The target is a putative HTH-type transcriptional regulator from unclassified Candidatus Omnitrophota.

Target sequence: MSKPSIDPRILERAAKTLKALAHPDRLRIVEELRSRERAVGELTEKLGLAQAIVSKHLAQLKRAGVLESRTDANFRYYSLANPRGMEILNCIKKSCPGGK

Starting minibinder sequence: SLFEFFSPEGREEFARLMYAIAIAAAARPILSREELRRLKERIVSKQKNPEVREIGEILFDKVLDD

Predicted structure:
């Protein structure tokens, strides 16, 4: 069995990131955060999902290092933790036929 | 990050691969096992960089086959 040429810890990190992104609603959340940070209520409204569901998705994405959060007054805001890494994903999306 | 392992051209190819794998995984509940196998071949086999293909195969399996 051939071993990969890169550090297994880095592969494991990549796999966790991919699993966190591997959900239609979590991909939609990332798309909505490309332009700016957003509060949980705003994301709930845009996705049309129950707040508990959106909050669970946000926690999963944050735990995986995709998102970060900050609290301002009584609102929690989420943003992309590495916008430059996500810009590369944007490039790939635009290159796909049909933009799906 | 994984981007440190690749040349600039390899990084772009790898980023495309990661997005394709994430989309496949998001679609997993509606794919048959045979469709998934064929999709893996189409996504991974088309990568030009051998290291990207090798890593792509490992990541696809880790994400979609557990």
């Amino acid at each position: 069995m051939s071993k990969p040429s890169i550090d297994p810890r880095i592969l494991e990190r990549a796999a966790k990131t991919l699993k966190a992104l591997a959900h239609p609603d979590r991909l939609r959340i990332v798309e909505e955060l490309r332009s700016r940070e957003r509060a949980v209520g705003e994301l709930t409204e845009k996705l049309g999902l129950a707040q508990a569901i959106v909050s669970k998705h946000l926690a999963q994405l944050k735990r995986a290092g995709v998102l970060e959060s900050r609290t301002d007054a009584n609102f929690r805001y989420y943003s992309l933790a590495n916008p430059r890494g996500m810009e590369i994903l944007n490039c790939i999306k635009k290159s796909c036929p049909g933009g799906k | 990050s994984l981007f440190e392992f690749f040349s600039p051209e390899g990084r772009e190819e790898f980023a495309r691969l990661m997005y394709a794998i994430a989309i496949a995984a998001a679609a997993r509940p509606i794919l048959s096992r045979e469709e998934l196998r064929r999709l893996k071949e189409r996504i991974v086999s088309k990568q030009k960089n051998p290291e990207v293909r090798e890593i792509g195969e490992i990541l696809f399996d880790k994400v979609l086959d557990d």

All structures and binding outcomes here are computed predictions, not assay results.

Round 1. Do R16W and L59R, in the binder's first and third helices, compromise binding relative to the starting design, our first reference?

Result: Yes, predicted binding is weaker. Neither design settles reliably on the target, so contacts cannot explain the decline. The reference stays.

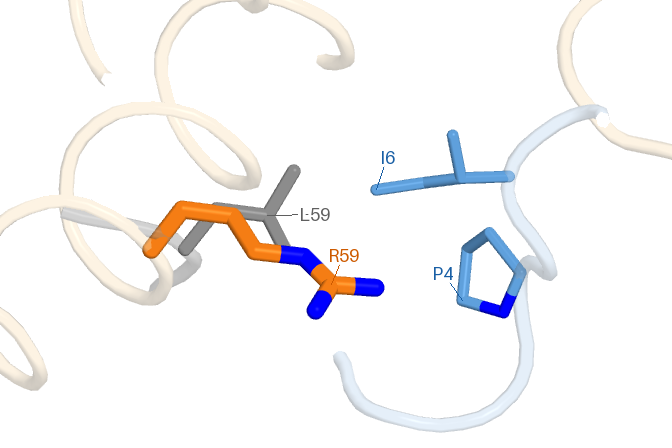
L59R near target Pro4 and Ile6, with the old binder laid onto the new pose; the old side chain is gray, the new one orange and the target's residues blue. The close-ups each come from a single predicted structure, whose polar contacts are dashed; the text goes by what most predictions agree on, which may be fewer bonds.

Round 2. If you try Y19D and A26S in the binder's first helix, what do you anticipate?

Result: Essentially no predicted change. Both positions become more polar, but the binder's placement remains uncertain, and neither mutation is kept.

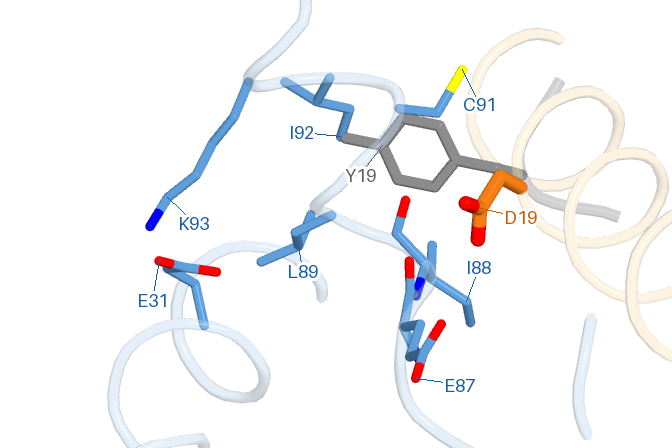
Y19D with target residues including Glu31, Ile88 and Ile92.

Round 3. Is A15L, also in the first helix, likely to gain or lose affinity?

Result: Likely neither. The larger hydrophobic side chain still yields no dependable binding arrangement, so the starting design remains the reference.

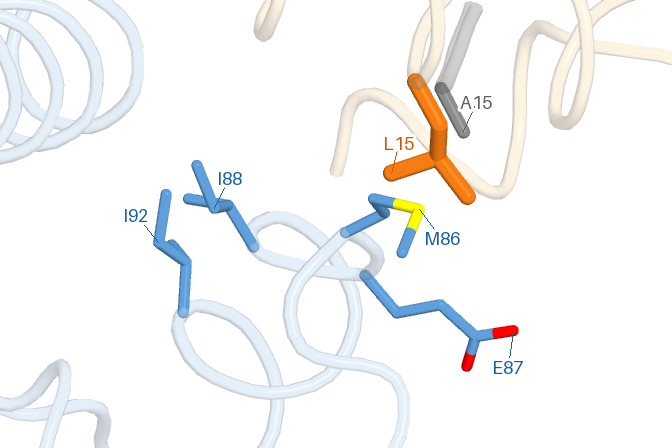
A15L with target Met86, Glu87, Ile88 and Ile92.

Round 4. Does F5Y, in the binder's N-terminal loop, improve on the reference?

Result: Yes, predicted binding improves greatly. The binder now takes up a credible position, with its Tyr5 against target Pro4 and Ile6. An aromatic ring suits these nonpolar neighbours, but phenylalanine has one too, and the contacts do not explain why adding a hydroxyl helps so much. This variant becomes the reference.

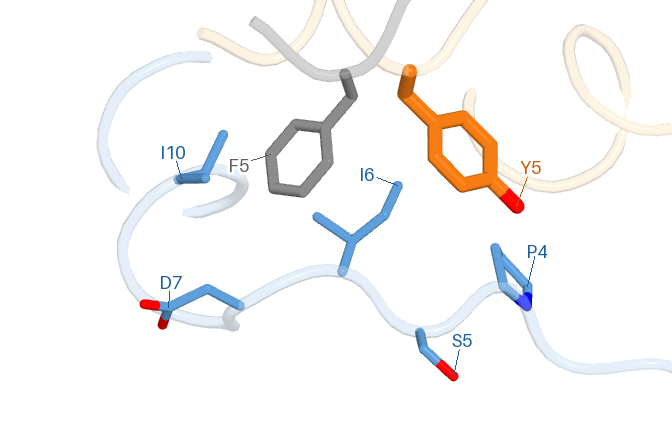
F5Y with target residues including Pro4, Ile6 and Ile10.

Round 5. Up, down or flat: how do M18F and A25G in the first helix affect binding?

Result: Up, in the prediction. Binder Phe18 keeps methionine's contacts with target Leu18 and Ile88 and adds Thr17, so its broad ring may cover this largely hydrophobic patch better. Binder Gly25, like alanine, only grazes target Ala22.

Elsewhere, binder Phe3 gains target Cys91 and binder Phe14 gains target Ile88, while binder Glu4 comes near the like-charged target Glu87. Some packing by binder Arg16, Tyr19 and Leu59 is lost. The mutations share the credit, and both enter the reference.

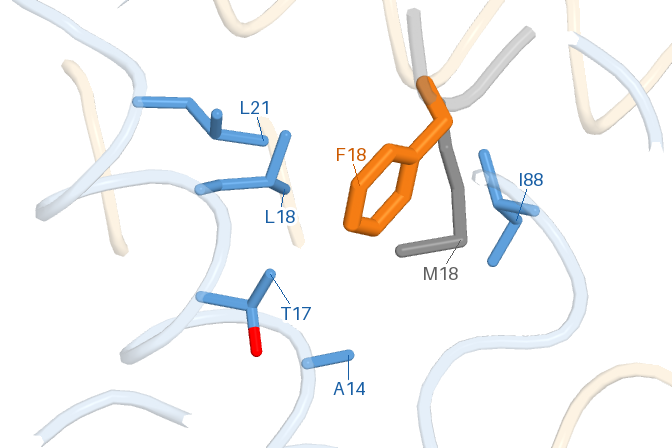
M18F with target residues including Thr17, Leu18 and Ile88.

Round 6. Do A26I in the first helix and E54F in the third compromise binding?

Result: Yes, predicted binding falls. Binder Ile26 meets target Ala22, His23 and Pro24 just as alanine does, so its bulk brings no new partner. Binder Phe54 gives up glutamate's faint contact with target Ser2 and Lys3, and binder Tyr19 loses a hydrogen bond to target Glu31. Either mutation could be responsible, and both are dropped.

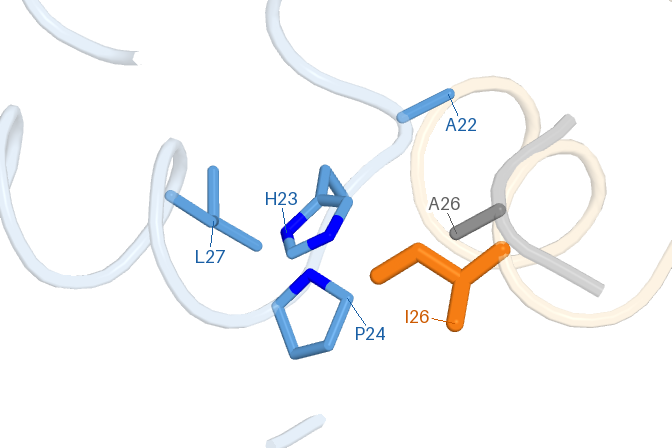
A26I with target Ala22, His23, Pro24 and Leu27.

Round 7. What do you anticipate from E54M and V63K, both in the third helix?

Result: A large predicted decline, and the binder can no longer be placed with confidence. In the reference, binder Val63 rests against target Leu18 and Lys19, while binder Glu54 is peripheral. A lysine beside a hydrophobic residue and another positive charge is the likelier culprit, though the pair is not separated. The reference stands.

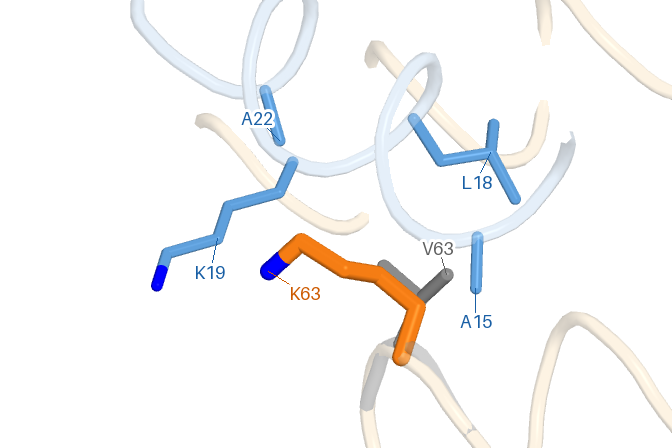
V63K with target Ala15, Leu18, Lys19 and Ala22.

Round 8. Are F18Y in the first helix and L59F in the third likely to gain or lose affinity?

Result: Likely to lose a great deal. Binder Tyr18 hydrogen-bonds to the backbone of target Ala14 and Leu18 but loses phenylalanine's packing with Thr17 and Ile88. Binder Phe59 keeps leucine's contacts with target Ala14, Ala15 and Leu18 and reaches Leu11, which binder Ile55 loses. The larger side chains may disturb a close hydrophobic fit despite the added hydrogen bonds. Neither is kept.

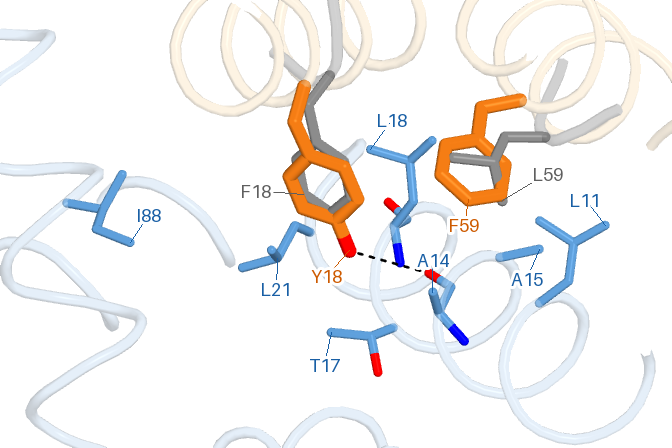
F18Y and L59F with target residues including Leu11, Ala14, Leu18 and Ile88.

Round 9. Does F14Y in the first helix improve on the reference?

Result: No, predicted binding drops sharply. Binder Phe14 lies against target Ile88, whereas tyrosine finds no lasting partner. The whole binder shifts, and its Phe18 loses target Thr17. The fit against Ile88 seems to depend on phenylalanine's particular shape and nonpolar character, so it stays.

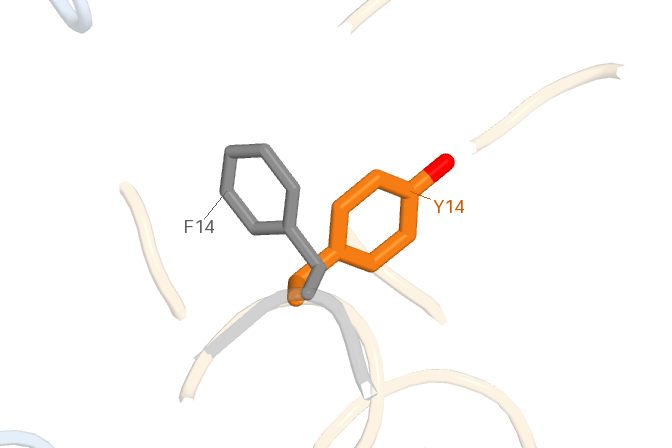
F14Y with the old binder laid onto the new pose and no target residue close enough to draw.

Round 10. Up, down or flat: what does S1E do at the binder's N-terminus?

Result: Far down, as predicted. Binder Ser1 hydrogen-bonds to target Glu87, while glutamate merely brushes target Asn82. Binder Phe3 also loses target Glu87 and Cys91. Repulsion between the glutamates may displace the loop, and new packing from the first helix onto target Ile88 and Ile92 does not compensate. Serine stays.

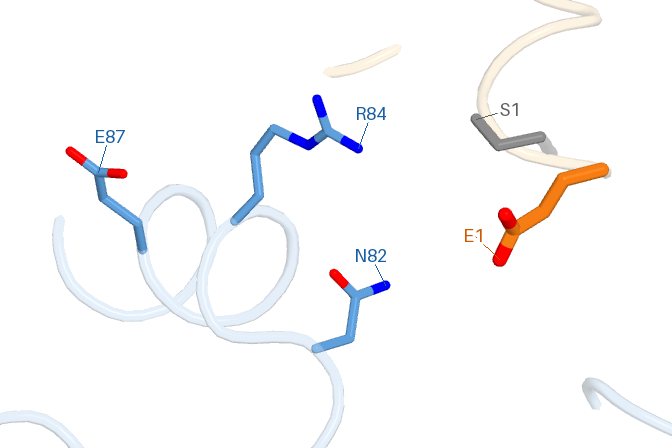
S1E with target Asn82, Arg84 and Glu87.

Round 11. Do F18K and I21T in the first helix compromise binding?

Result: Yes, severely in the model, which finds no reliable arrangement. Binder Phe18 and Ile21 both cover target Leu18 in the reference, and Phe18 also meets target Thr17 and Ile88. A charge and a smaller polar side chain probably leave that patch poorly matched. Both are discarded.

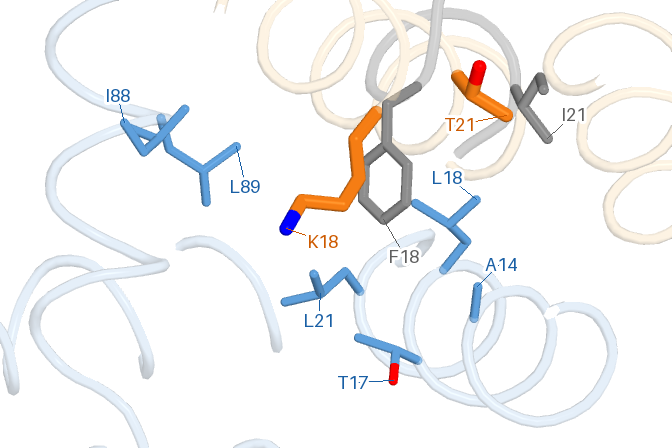
F18K and I21T with target residues including Thr17, Leu18, Leu21 and Ile88.

Round 12. What do you anticipate from I55K and L59F in the third helix?

Result: A steep predicted decline, with the binder's position again unresolved. Binder Ile55 normally sits against target Ile6 and Leu11, and binder Leu59 against target Ala14, Ala15 and Leu18. The round 8 variant holds a position with L59F, so a charge among these hydrophobic residues is the stronger suspect for losing it here. The reference is unchanged.

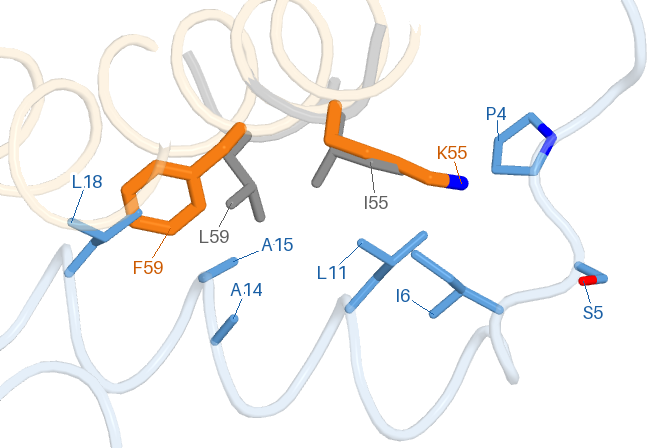
I55K and L59F with target residues including Ile6, Leu11 and Leu18, the variant laid onto the earlier design's pose.

Round 13. Are E4T in the N-terminal loop and G25E in the first helix likely to gain or lose affinity?

Result: Likely to lose it. Binder Thr4 removes the like-charge pairing with target Glu87 but makes no stable contact. Binder Glu25 presses more fully against target Ala22, while binder Ala26 loses target Pro24 and binder Ile55 loses target Leu11. The long, charged side chain may nudge the helix aside, though its effect is not isolated. Neither carries forward.

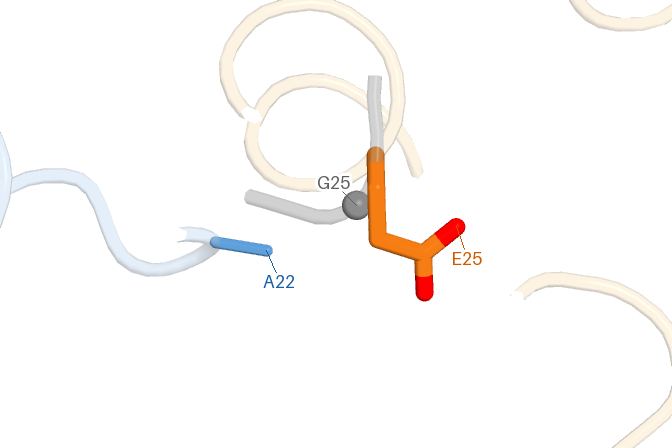
G25E with target Ala22.

Round 14. Does K62P in the third helix improve on the reference?

Result: No, predicted binding is much weaker. Binder Lys62 forms a salt bridge with target Glu12 and leans on target Ala15. Proline loses both and only skims target Lys19, which binder Val63 no longer contacts. Proline also lacks the backbone NH that a helix needs, so distortion may add to the cost. Lysine stays.

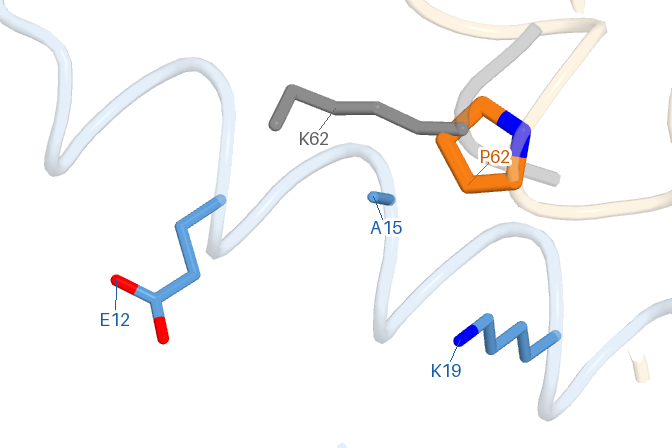
K62P with target Glu12, Ala15 and Lys19.

Round 15. Up, down or flat: how do Y5F in the N-terminal loop and I58E in the third helix affect binding?

Result: Flat, in the prediction. Binder Phe5 retains target Ile6 and adds a backbone hydrogen bond to target Lys3. Binder Glu58 lies against target Leu11, which isoleucine hardly reaches. The hydroxyl gained in round 4 thus seems dispensable in this setting, unless I58E offsets its loss. The reference keeps Tyr5 and Ile58.

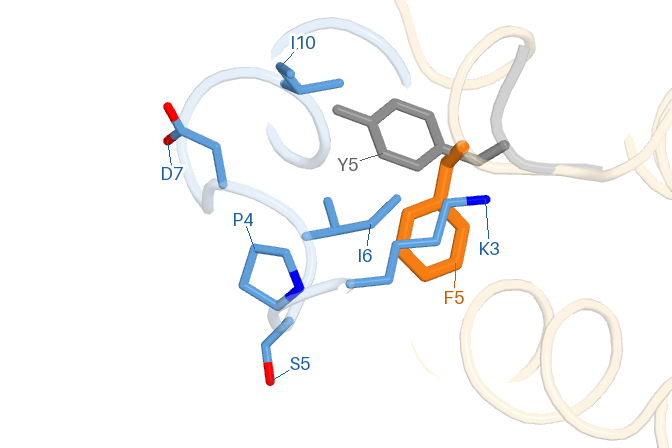
Y5F with target residues including Lys3, Pro4 and Ile6.

Round 16. Do F18Y in the first helix and E54M in the third compromise binding?

Result: Yes, predicted binding declines. Binder Tyr18 again hydrogen-bonds to the backbone of target Ala14 and loses Thr17 and Ile88. Binder Phe14 also loses target Ile88, and binder Met54 has no persistent partner. The repeat suggests that this patch prefers phenylalanine, although F18Y is never tried alone. Both mutations are set aside.

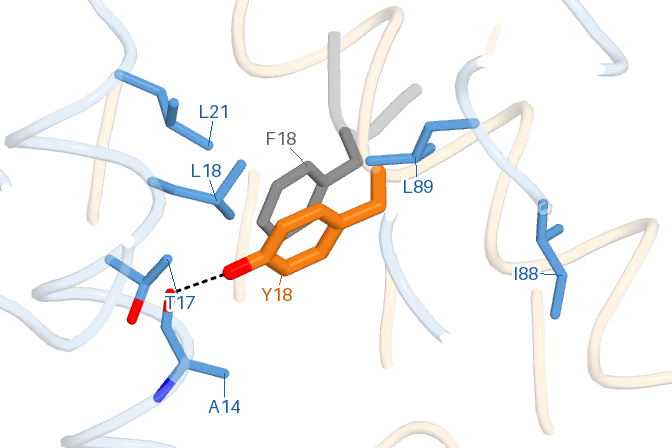
F18Y with target residues including Ala14, Thr17, Leu18 and Ile88.

Round 17. What do you anticipate from F14M in the first helix?

Result: A predicted decline, milder than with tyrosine. Binder Met14 also fails to hold target Ile88, and binder Phe18 trades target Thr17 for Ala14. Hydrophobicity alone appears insufficient, as a flexible chain does not reproduce the ring's fit. Phe14 stays.

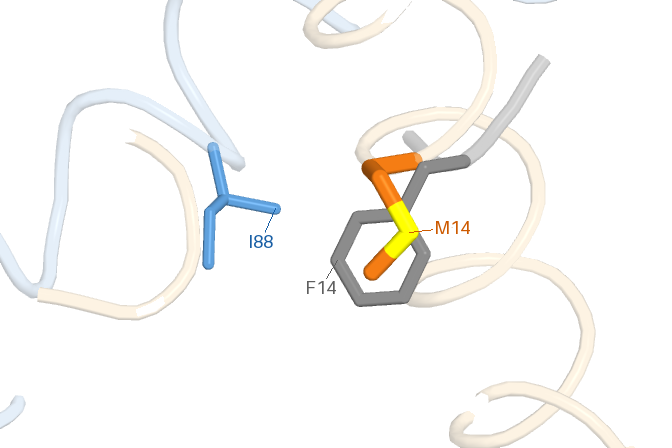
F14M with target Ile88.

Round 18. Is A22Y in the first helix likely to gain or lose affinity?

Result: Likely to lose heavily, and no trustworthy arrangement remains. Binder Ala22 nestles against target Leu21, where there is probably too little room for a tyrosine ring. Alanine is retained.

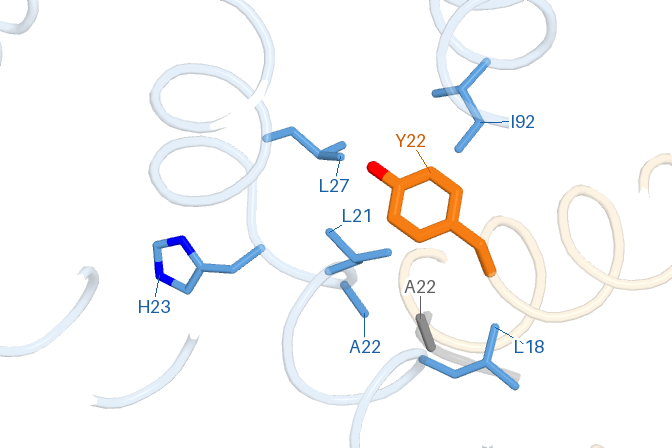
A22Y with target residues including Leu18, Leu21 and Leu27.

Round 19. Do E51D and E54R in the third helix improve on the reference?

Result: Yes, predicted binding improves. Binder Asp51 forms a salt bridge with target Lys3, where glutamate has no regular partner, while binder Arg54 gives up a faint contact with target Ser2 and Lys3.

Binder Tyr5 gains a backbone hydrogen bond to target Lys3, binder Arg28 bonds to the backbone of target Ala22, and binder Asp66 replaces Val63 against target Lys19. The salt bridge is a plausible contributor, but neither mutation is tested alone. Both are kept.

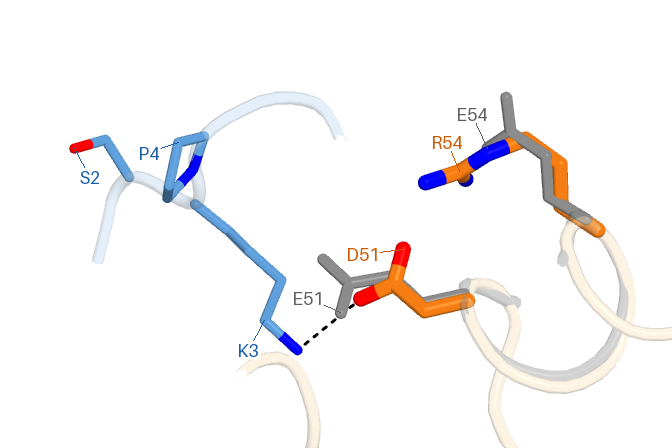
E51D and E54R with target Ser2, Lys3 and Pro4.

This last variant is the best overall. It carries F5Y, M18F, A25G, E51D and E54R, has a confidently modelled interface, and is predicted to bind far better than the start.

Final sequence: SLFEYFSPEGREEFARLFYAIAIAGAARPILSREELRRLKERIVSKQKNPDVRRIGEILFDKVLDD

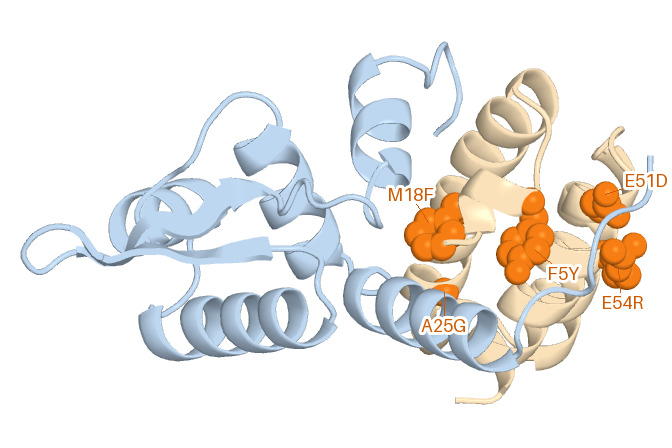
The final complex, with the target pale blue, the binder pale orange and side chains that differ from the start as orange spheres.

For this target, the predictions favor a closely fitted hydrophobic centre. On the binder's first helix, that means Phe14 against target Ile88, Phe18 across target Thr17, Leu18 and Ile88, and Ile21 against target Leu18. Small residues suit binder position 22, beside target Leu21, and perhaps positions 25 and 26, near target Ala22 to Pro24. On the third helix, aliphatic Ile55, Leu59 and Val63 cover the target's surface from Ile6 and Leu11 to Leu18. The binder's loop adds an aromatic ring at position 5 against target Ile6, with tyrosine the best-supported choice.

Around that centre, the predictions favor complementary charges: binder Asp51 with target Lys3, binder Lys62 with target Glu12, and binder Asp66 with target Lys19.

Single mutations argue against tyrosine or methionine at binder position 14, a large ring at 22, proline at 62, and glutamate at 1 near target Glu87. Paired mutations argue, less directly, against lysine at binder positions 18, 55 and 63, tyrosine at 18 and phenylalanine at 59.